# Designing a minibinder against the ASCH domain-containing protein of Pseudonocardiaceae

The most distinctive feature of this site is a histidine on an exposed loop of the target, with an arginine two residues further on. Together they offer an aromatic surface beside a positive charge. The target is an ASCH domain-containing protein from Pseudonocardiaceae, and the sequence shown may be only one of its domains. The binder is a 63-residue minibinder. Its structures and the verdicts on its binding were all computed; nothing here was measured in the laboratory.

Target sequence: MTTHTATRAVEGRRALSIRQPWAALILAGHKPVENRTWGTRWRGVLLLHAGQRPDPHATTLAARYGITSPPTGAYLGTAVLADVHHDRDCGGCTAWSEPGVWHWVLTHPRAFAEPIRAPGQRGLYTPPTAITTHATVRAVEEVA

Starting design: MRKLKYRVEFIDGEPMEVYVDEKGQYIIVTVNGVVYTKERFKKVFSRFLKNVPDVIKSFEEIK

Computed backbone of the complex, before any changes:
């Protein structure tokens, strides 16, 4: 019996800070697209950070999905960034997509057991090593 | 009605499923779907499989 298994922590991971409740809607699998005015050619496992300031315009919508008072100022989990395309290429690929912007298609959402409190950064960034090390250590210990 | 076309099992969590609807559109689903033309789906899916092999346990095409 081997003690090792594939870990989800990978070098070169990127992170994206997303205002609540949108981050929670993504991690619950309800919202498969993040909308941004900019795109990227990068693909991979994306660390999802919940921004410090929630978006008040989405409170009622999120409550319909049972999401109330979701964590802020923390890394919440991961998702796979499978595709990035502009709305002009699809004309609307899901009810969650917005017109005239880039659609970041996310699959395989995985929430951490506990949020990792830390500040986020703007744009698509490389998270601090402490964040990726914390997630890697936890995954290995739970498998053993 | 839509038909299951692919299933991707990850090393953990729920699988990703891909359906084809009666219009021939491809739908990538976790809970809610993202809709693609066949041509765009082929590019996206090929790149997805290449970019995250270490989180994919298995991949199956449903005939």
């Amino acid at each position: 019996m081997t003690t090792h298994t594939a870990t989800r922590a990978v070098e070169g991971r990127r992170a994206l800070s997303i205002r609540q409740p949108w981050a929670a809607l993504i991690l619950a699998g309800h919202k498969p697209v993040e909308n941004r005015t900019w795109g990227t050619r990068w693909r991979g496992v994306l660390l999802l950070h919940a921004g410090q300031r929630p978006d008040p315009h989405a409170t009622t919508l999120a409550a319909r999905y049972g999401i109330t008072s979701p964590p802020t100022g923390a890394y919440l989990g991961t998702a796979v960034l499978a595709d990035v395309h502009h709305d002009r290429d699809c004309g609307g690929c899901t009810a969650w997509s917005e017109p005239g912007v880039w659609h970041w298609v996310l699959t395989h959402p995985r929430a951490f057991a506990e949020p990792i409190r830390a500040p986020g950064q703007r744009g698509l960034y490389t998270p601090p090593t402490a964040i990726t090390t914390h997630a890697t250590v936890r995954a290995v210990e739970e498998v053993a | 009605m839509r038909k299951l076309k692919y299933r991707v099992e990850f090393i953990d969590g729920e699988p990703m499923e891909v359906y084809v609807d009666e219009k021939g559109q491809y739908i990538i689903v976790t809970v809610n779907g993202v809709v693609y033309t066949k041509e765009r789906f082929k590019k996206v899916f090929s790149r997805f499989l290449k970019n995250v092999p270490d989180v994919i346990k298995s991949f199956e095409e449903i005939k």

The histidine is His108 and the arginine Arg110. In the starting model, the binder's Phe10 lay against His108, while its Asp12 bonded to His108 and formed a salt bridge with Arg110. Binder strand 4 ran past the target's Cys93 and Thr94, and binder helix 1 covered Asp83, Arg43 and Val80. Each step below changed the best design so far, called the parent.

## The Thr107 contact and binder strand 4

The first step was Met16Ser, in binder strand 2, where Met16 lay against the target's Thr107. The modelled interface deteriorated sharply, and the parent was kept. Ser16 only grazed Thr107 and His108, and the binder's Phe48 lost its own contact with Thr107, although Asp12 gained a backbone hydrogen bond to His108. Serine is small and polar, so lost nonpolar contact is a likely reason.

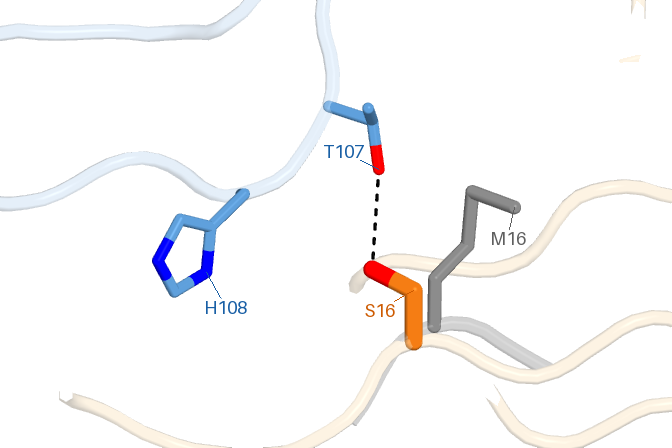
Met16Ser beside target residues Thr107 and His108, with the old side chain gray, the new one orange and the target blue. Only one of the repeated predictions is pictured each time, with dashes for its possible hydrogen bonds; some don't hold up in repeat predictions, and the text doesn't count them.

The second step, Val34Lys, fell in strand 4, where Val34 touched the target's Pro32, Cys93 and Val105. The mutation was computed to be highly unfavorable and was dropped. The variant could not be placed reliably on the target, so no new contacts can be read. A charged lysine probably suits these largely nonpolar neighbors poorly.

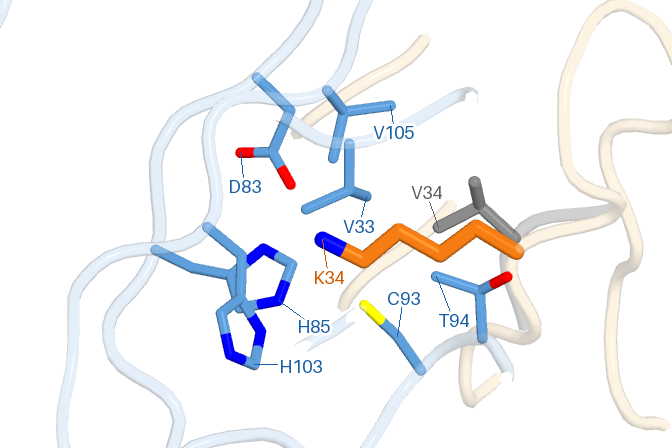
Val34Lys, laid onto the earlier design's pose, near target residues Cys93, Val105 and Asp83.

Step three combined Val35Pro + Arg40Gln + Arg47Phe. Val35 paired backbone to backbone with the target's Cys93. In helix 1, Arg40 hydrogen-bonded to His85, and Arg47 bonded to the backbone of Arg41 while lying along Arg43, despite their matching charges. The combination was expected to reduce affinity strongly, and the parent stood. Its binding pose was uncertain. Proline can disturb strand pairing, but the three mutations cannot be judged separately.

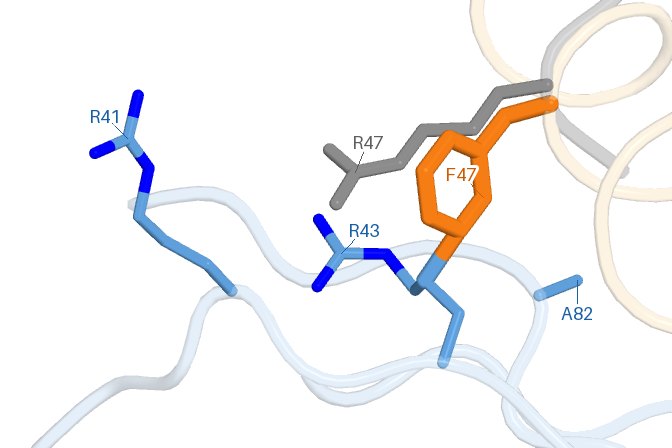
Arg47Phe near target residues Arg41, Arg43 and Ala82.

## The Asp12 loop and the loop after helix 1

Step four was Asp12Leu + Val44Pro + Val52Leu. Asp12 held the target's His108 and Arg110, Val44 in helix 1 touched Asp83, and Val52 in the following loop lay against Gly44 and Val80. The modelled interface became much worse, leaving the parent in place. No dependable pose emerged. Leucine removes the negative charge that faced Arg110, a plausible contribution, though the other two mutations may matter as much.

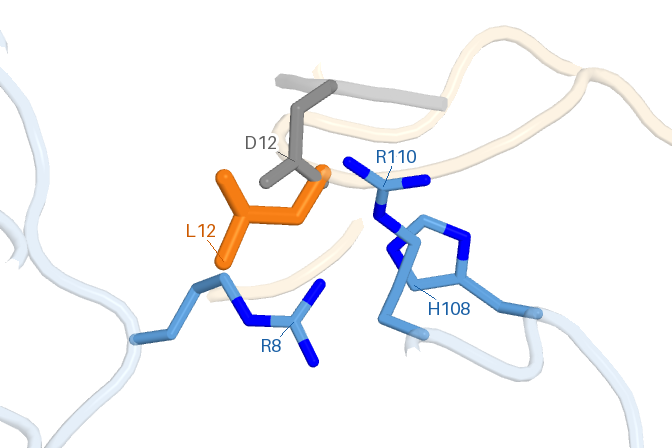
Asp12Leu, laid onto the earlier design's pose, near target residues His108 and Arg110.

Step five changed one loop residue, Val55Ile. Val55 had made only slight contact with the target's Val45 and Val80. The mutation was computed to be favorable, and the design carrying Ile55 became the new parent. Ile55 now rested against Val45, and Asp12 gained a backbone hydrogen bond to His108. The slightly larger nonpolar side chain probably filled more of the space beside Val45.

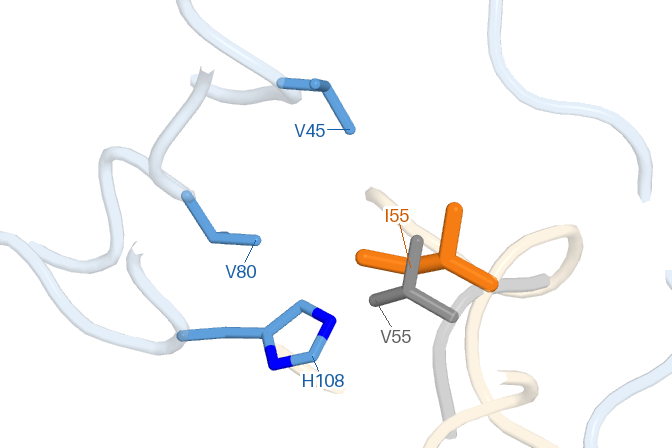
Val55Ile near target residues Val45, Val80 and His108.

Step six was Asp12Asn. In the new parent, Asp12 made a backbone hydrogen bond to the target's His108 and a salt bridge with Arg110. Predicted affinity fell steeply, and Asp12 was retained. Asn12 still hydrogen-bonded to Arg110 and touched both it and Val143, but the salt bridge was gone. Because asparagine is close to aspartate in size, the missing negative charge is the likeliest cause.

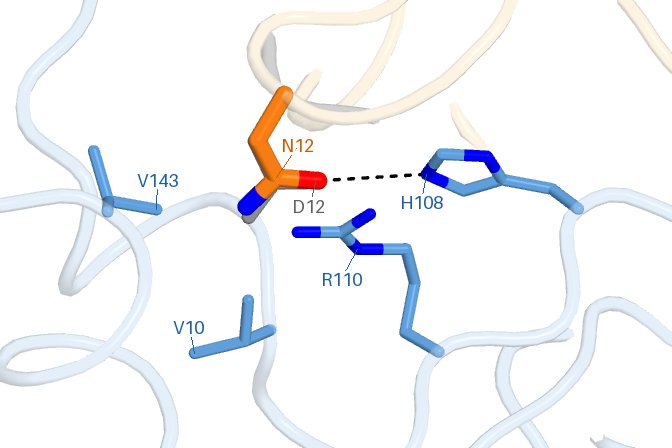
Asp12Asn near target residues His108, Arg110 and Val143.

Step seven, Pro53Met, altered a loop residue with no lasting contact to the target. The modelled interface deteriorated greatly, and Pro53 stayed. Met53 made no lasting contact either, while neighboring Val52 lost its contact with the target's Gly44. That single loss hardly explains so large a change.

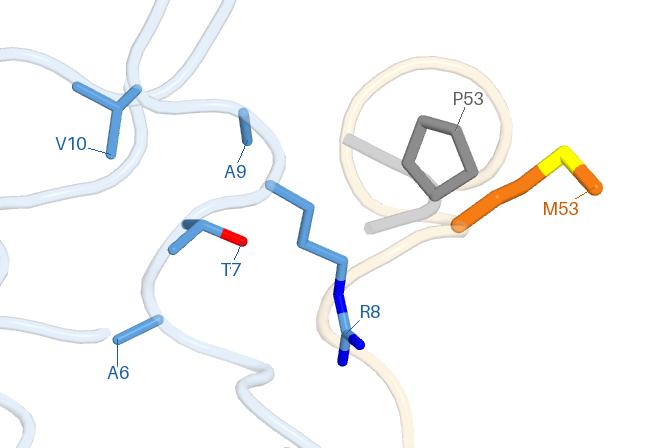
Pro53Met near target residues Thr7, Arg8 and Ala9.

Step eight returned to strand 4 and the same loop with Val34Leu + Val35Ile + Pro53Lys. Val34 touched the target's Pro32, Cys93 and Val105, Val35 paired with the backbone of Cys93, and Pro53 touched nothing steadily. This set was expected to reduce affinity by a wide margin, so the parent was unchanged. The binding pose could not be trusted. Losing Pro53 may have contributed, since Pro53Met was unfavorable alone, but the strand mutations were not tested apart from it.

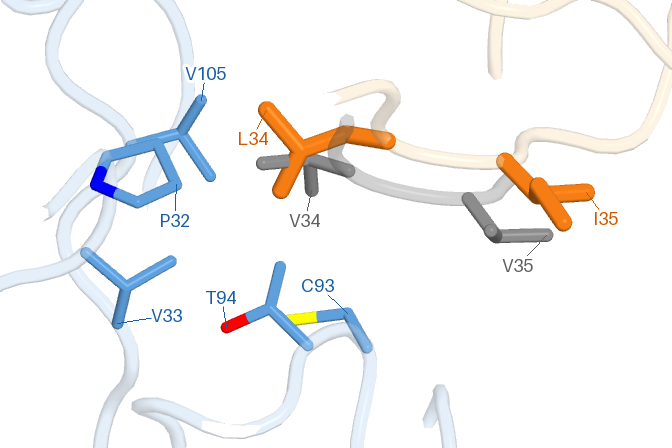
Val34Leu and Val35Ile near target residues Pro32, Cys93 and Val105.

## The Asp83 contact and the C-terminal segment

Step nine was Tyr36His + Ile55Glu + Glu61Asp. Tyr36, in strand 4, hydrogen-bonded to the target's Asp83 and lay against it; Ile55 rested on Val45; Glu61, in strand 5, had no steady partner. The combination was computed to be strongly unfavorable, and none of it was kept. The model gave no trustworthy placement. A charged glutamate in place of Ile55 would probably suit Val45 badly, but its share of the loss is unknown.

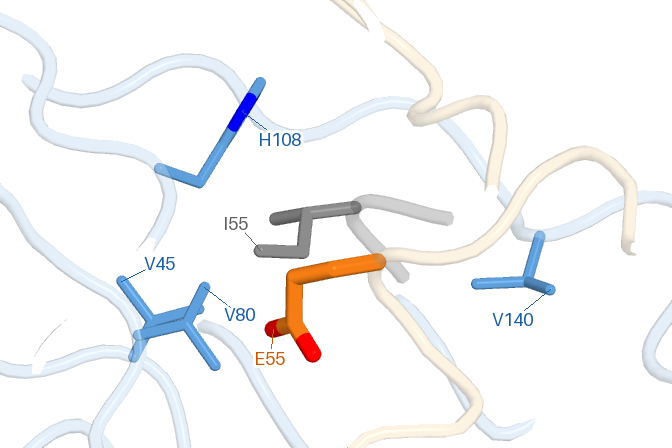
Ile55Glu near target residues Val45, Val80 and His108.

Step ten joined Ile55Leu + Phe59Trp + Glu61Gly. Ile55 again had Val45 of the target as its partner, whereas Phe59 and Glu61, both in strand 5, lacked steady contacts. The modelled interface declined severely, and the parent remained. The variant's position on the target was unreliable, and the earlier contacts do not show which mutation was responsible.

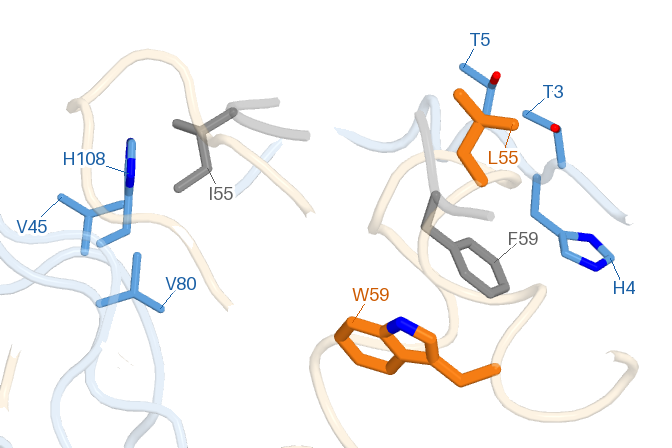
Ile55Leu and Phe59Trp, laid onto the earlier design's pose, near target residues Thr5, Val45 and Val80.

Step eleven was Val44Tyr + Ile56Met + Glu61Thr. Val44 touched the target's Asp83; Ile56 and Glu61 had no steady contact. Affinity was expected to be much reduced, and the parent was retained. No firm pose was obtained. Tyrosine is far bulkier than valine and may have crowded the helix surface, but the three mutations were not separated.

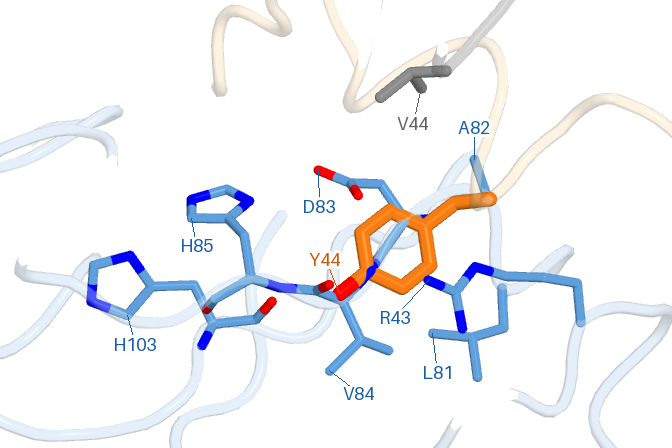
Val44Tyr, laid onto the earlier design's pose, near target residues Arg43, Asp83 and His85.

## Strand 4 and the loop before it

Step twelve was Val35Thr, at the residue whose backbone paired with that of the target's Cys93. The mutation was predicted to enhance affinity, and Thr35 entered the parent. The backbone pairing was preserved, and no new contact appeared. The listed contacts therefore do not explain the gain.

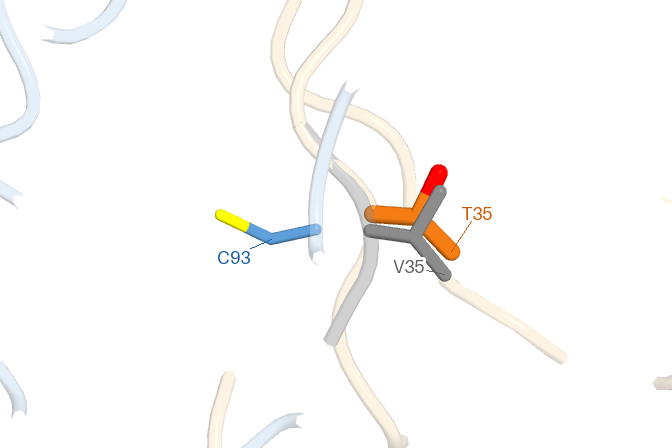
Val35Thr near target residue Cys93.

Step thirteen, Gly33Arg, changed the neighboring residue, which made a backbone hydrogen bond to the target's Thr94. The modelled interface worsened drastically, and Gly33 was kept. Arg33 retained that same bond, so its loss cannot be the cause. The long, charged side chain, where glycine has none, may simply fit poorly.

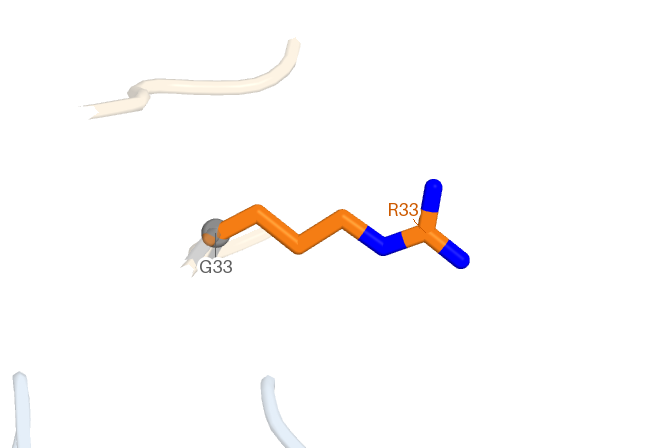
Gly33Arg, with no target residue close enough to be drawn.

Step fourteen brought together Phe10Tyr + Thr30Asn + Val31Pro. Phe10 lay against the target's His108. In the loop before strand 4, Thr30 hydrogen-bonded to the backbone of Gly29 and touched Thr107, while Val31 lay against Gly29 and His30. The combination was computed to be favorable, and all three mutations were carried forward. Tyr10 kept its place on His108. Asn30 bonded to the backbone of His108 through both its own backbone and its side chain, and touched Thr107 and His108. Pro31 reached Gly29 and Pro109, while the binder's Phe48 lost contact with Ala82. The added polar bonds probably helped, but the gain belongs to the set.

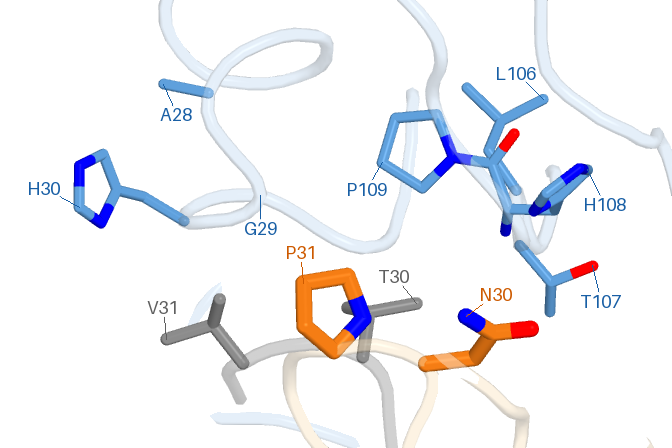
Thr30Asn and Val31Pro near target residues Gly29, Thr107, His108 and Pro109.

## The edges of the Asp12 loop, Asp54 and Met16

Step fifteen was Ile11Arg + Gly13Ala + Asp54Leu. All three residues made only glancing contact with the target: Ile11 with Val143, Gly13 with His108 and Arg110, and Asp54 with Thr5 and Ala9. Predicted affinity dropped markedly, and the parent was left as it was. With no reliable pose, the loss cannot be assigned to any one mutation.

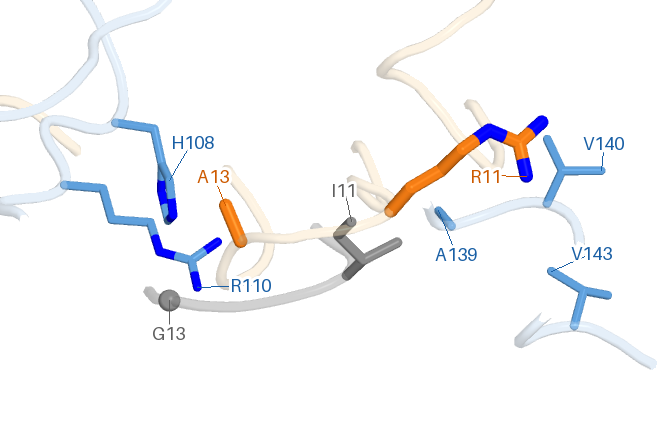
Ile11Arg and Gly13Ala near target residues His108, Arg110 and Val143.

Step sixteen tested Asp54Tyr alone, at the residue grazing the target's Thr5 and Ala9. It was computed to be very unfavorable, and Asp54 was kept. The variant had no dependable placement. Tyrosine is much larger and lacks the acid's charge, either of which may be poorly tolerated here.

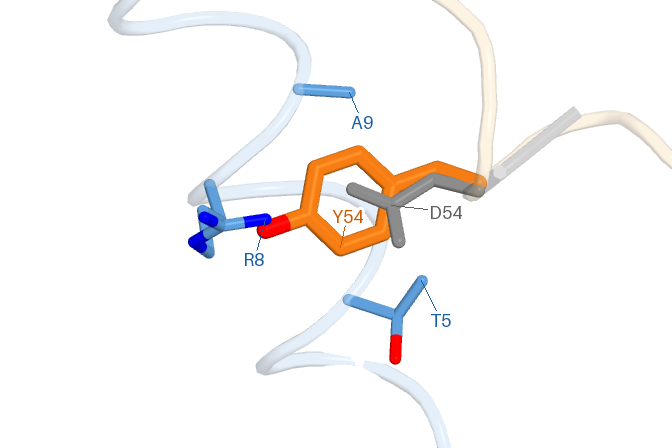
Asp54Tyr, laid onto the earlier design's pose, near target residues Thr5, Arg8 and Ala9.

Step seventeen placed a longer acid at the same position, Asp54Glu. The modelled interface was essentially unchanged, and the parent with Asp54 was retained. Glu54 settled against the target's Thr5. Keeping the negative charge probably made this exchange tolerable, though the extra contact brought no clear benefit.

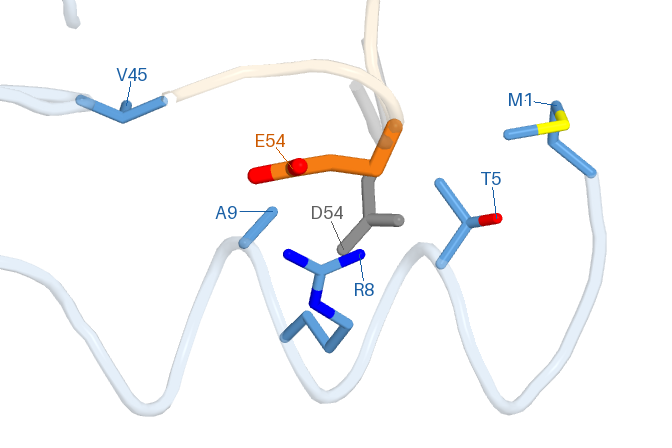
Asp54Glu near target residues Thr5, Arg8 and Ala9.

Step eighteen was Asp12Glu + Gly13Gln + Asp54Ser. Asp12 bonded to the target's His108, formed the salt bridge with Arg110 and touched Val143, despite lying near the negative Glu142. Gly13 grazed His108 and Arg110, and Asp54 grazed Thr5 and Ala9. The interface was predicted to be far weaker, and the parent stood. No firm pose was found. Glutamate keeps the charge but is longer, which may not suit this spot; the other two mutations leave that uncertain.

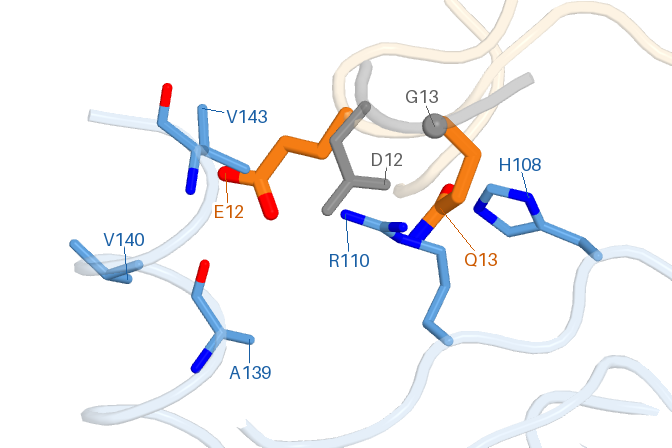
Asp12Glu and Gly13Gln, laid onto the earlier design's pose, near target residues His108, Arg110 and Val143.

Step nineteen revisited the Thr107 contact with Met16His. Met16 still lay against that target residue. The mutation was expected to reduce affinity substantially, and Met16 was kept. His16 only skimmed Thr107, and Pro31 lost its contact with Pro109, even as Asp12 gained a backbone hydrogen bond to His108 and Phe48 regained Ala82. Histidine is more polar than methionine and probably replaces its nonpolar contact poorly.

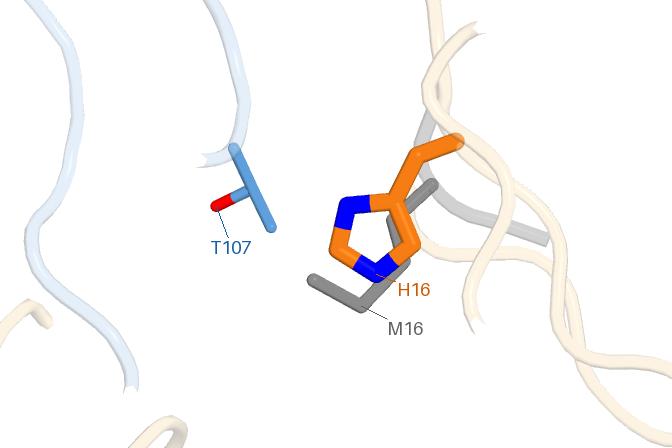
Met16His near target residue Thr107.

## What this target wants from a binder

The best design overall was the parent left by step fourteen, carrying Phe10Tyr, Thr30Asn, Val31Pro, Val35Thr and Val55Ile. Its predicted interface was far better than that of the starting design.

Final design: MRKLKYRVEYIDGEPMEVYVDEKGQYIIVNPNGVTYTKERFKKVFSRFLKNVPDIIKSFEEIK

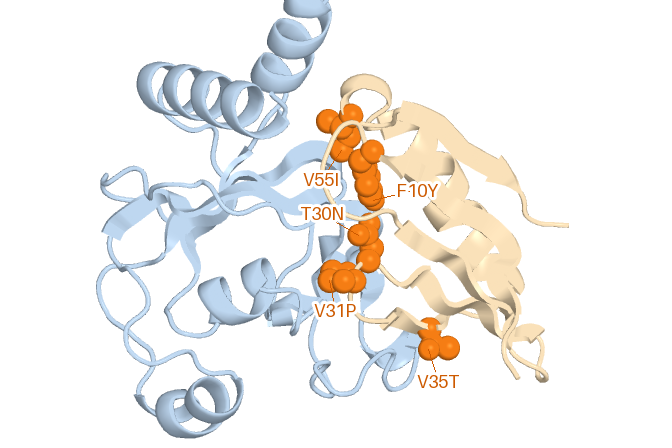
The whole final complex, with the target pale blue, the binder pale orange and the side chains that differ from the start as orange spheres.

The predictions favor a short acid at binder position 12, facing the target's Arg110 and His108. Asparagine failed there alone, while leucine and glutamate failed only in company. Position 16 favors a long nonpolar side chain against Thr107, since both serine and histidine were unfavorable. At position 55, isoleucine was preferred to valine beside Val45; glutamate and leucine remain doubtful because each was tested with other mutations.

In strand 4, valine at position 34 suits Pro32, Cys93 and Val105, and lysine there should be avoided. Glycine is favored at position 33 and threonine at position 35, where the backbone pairs with Cys93. An aromatic residue at position 10, asparagine at 30 and proline at 31 work as a set around His108 and Pro109; their separate values are unknown.

Along helix 1, Arg40 and Arg47 reach Asp83, His85 and the backbone of Arg41, but their importance was never isolated. Away from the main contacts, the predictions favor keeping Pro53 and an acid at position 54, where tyrosine was unfavorable and glutamate merely matched aspartate. A position with little direct contact is therefore not automatically free to change.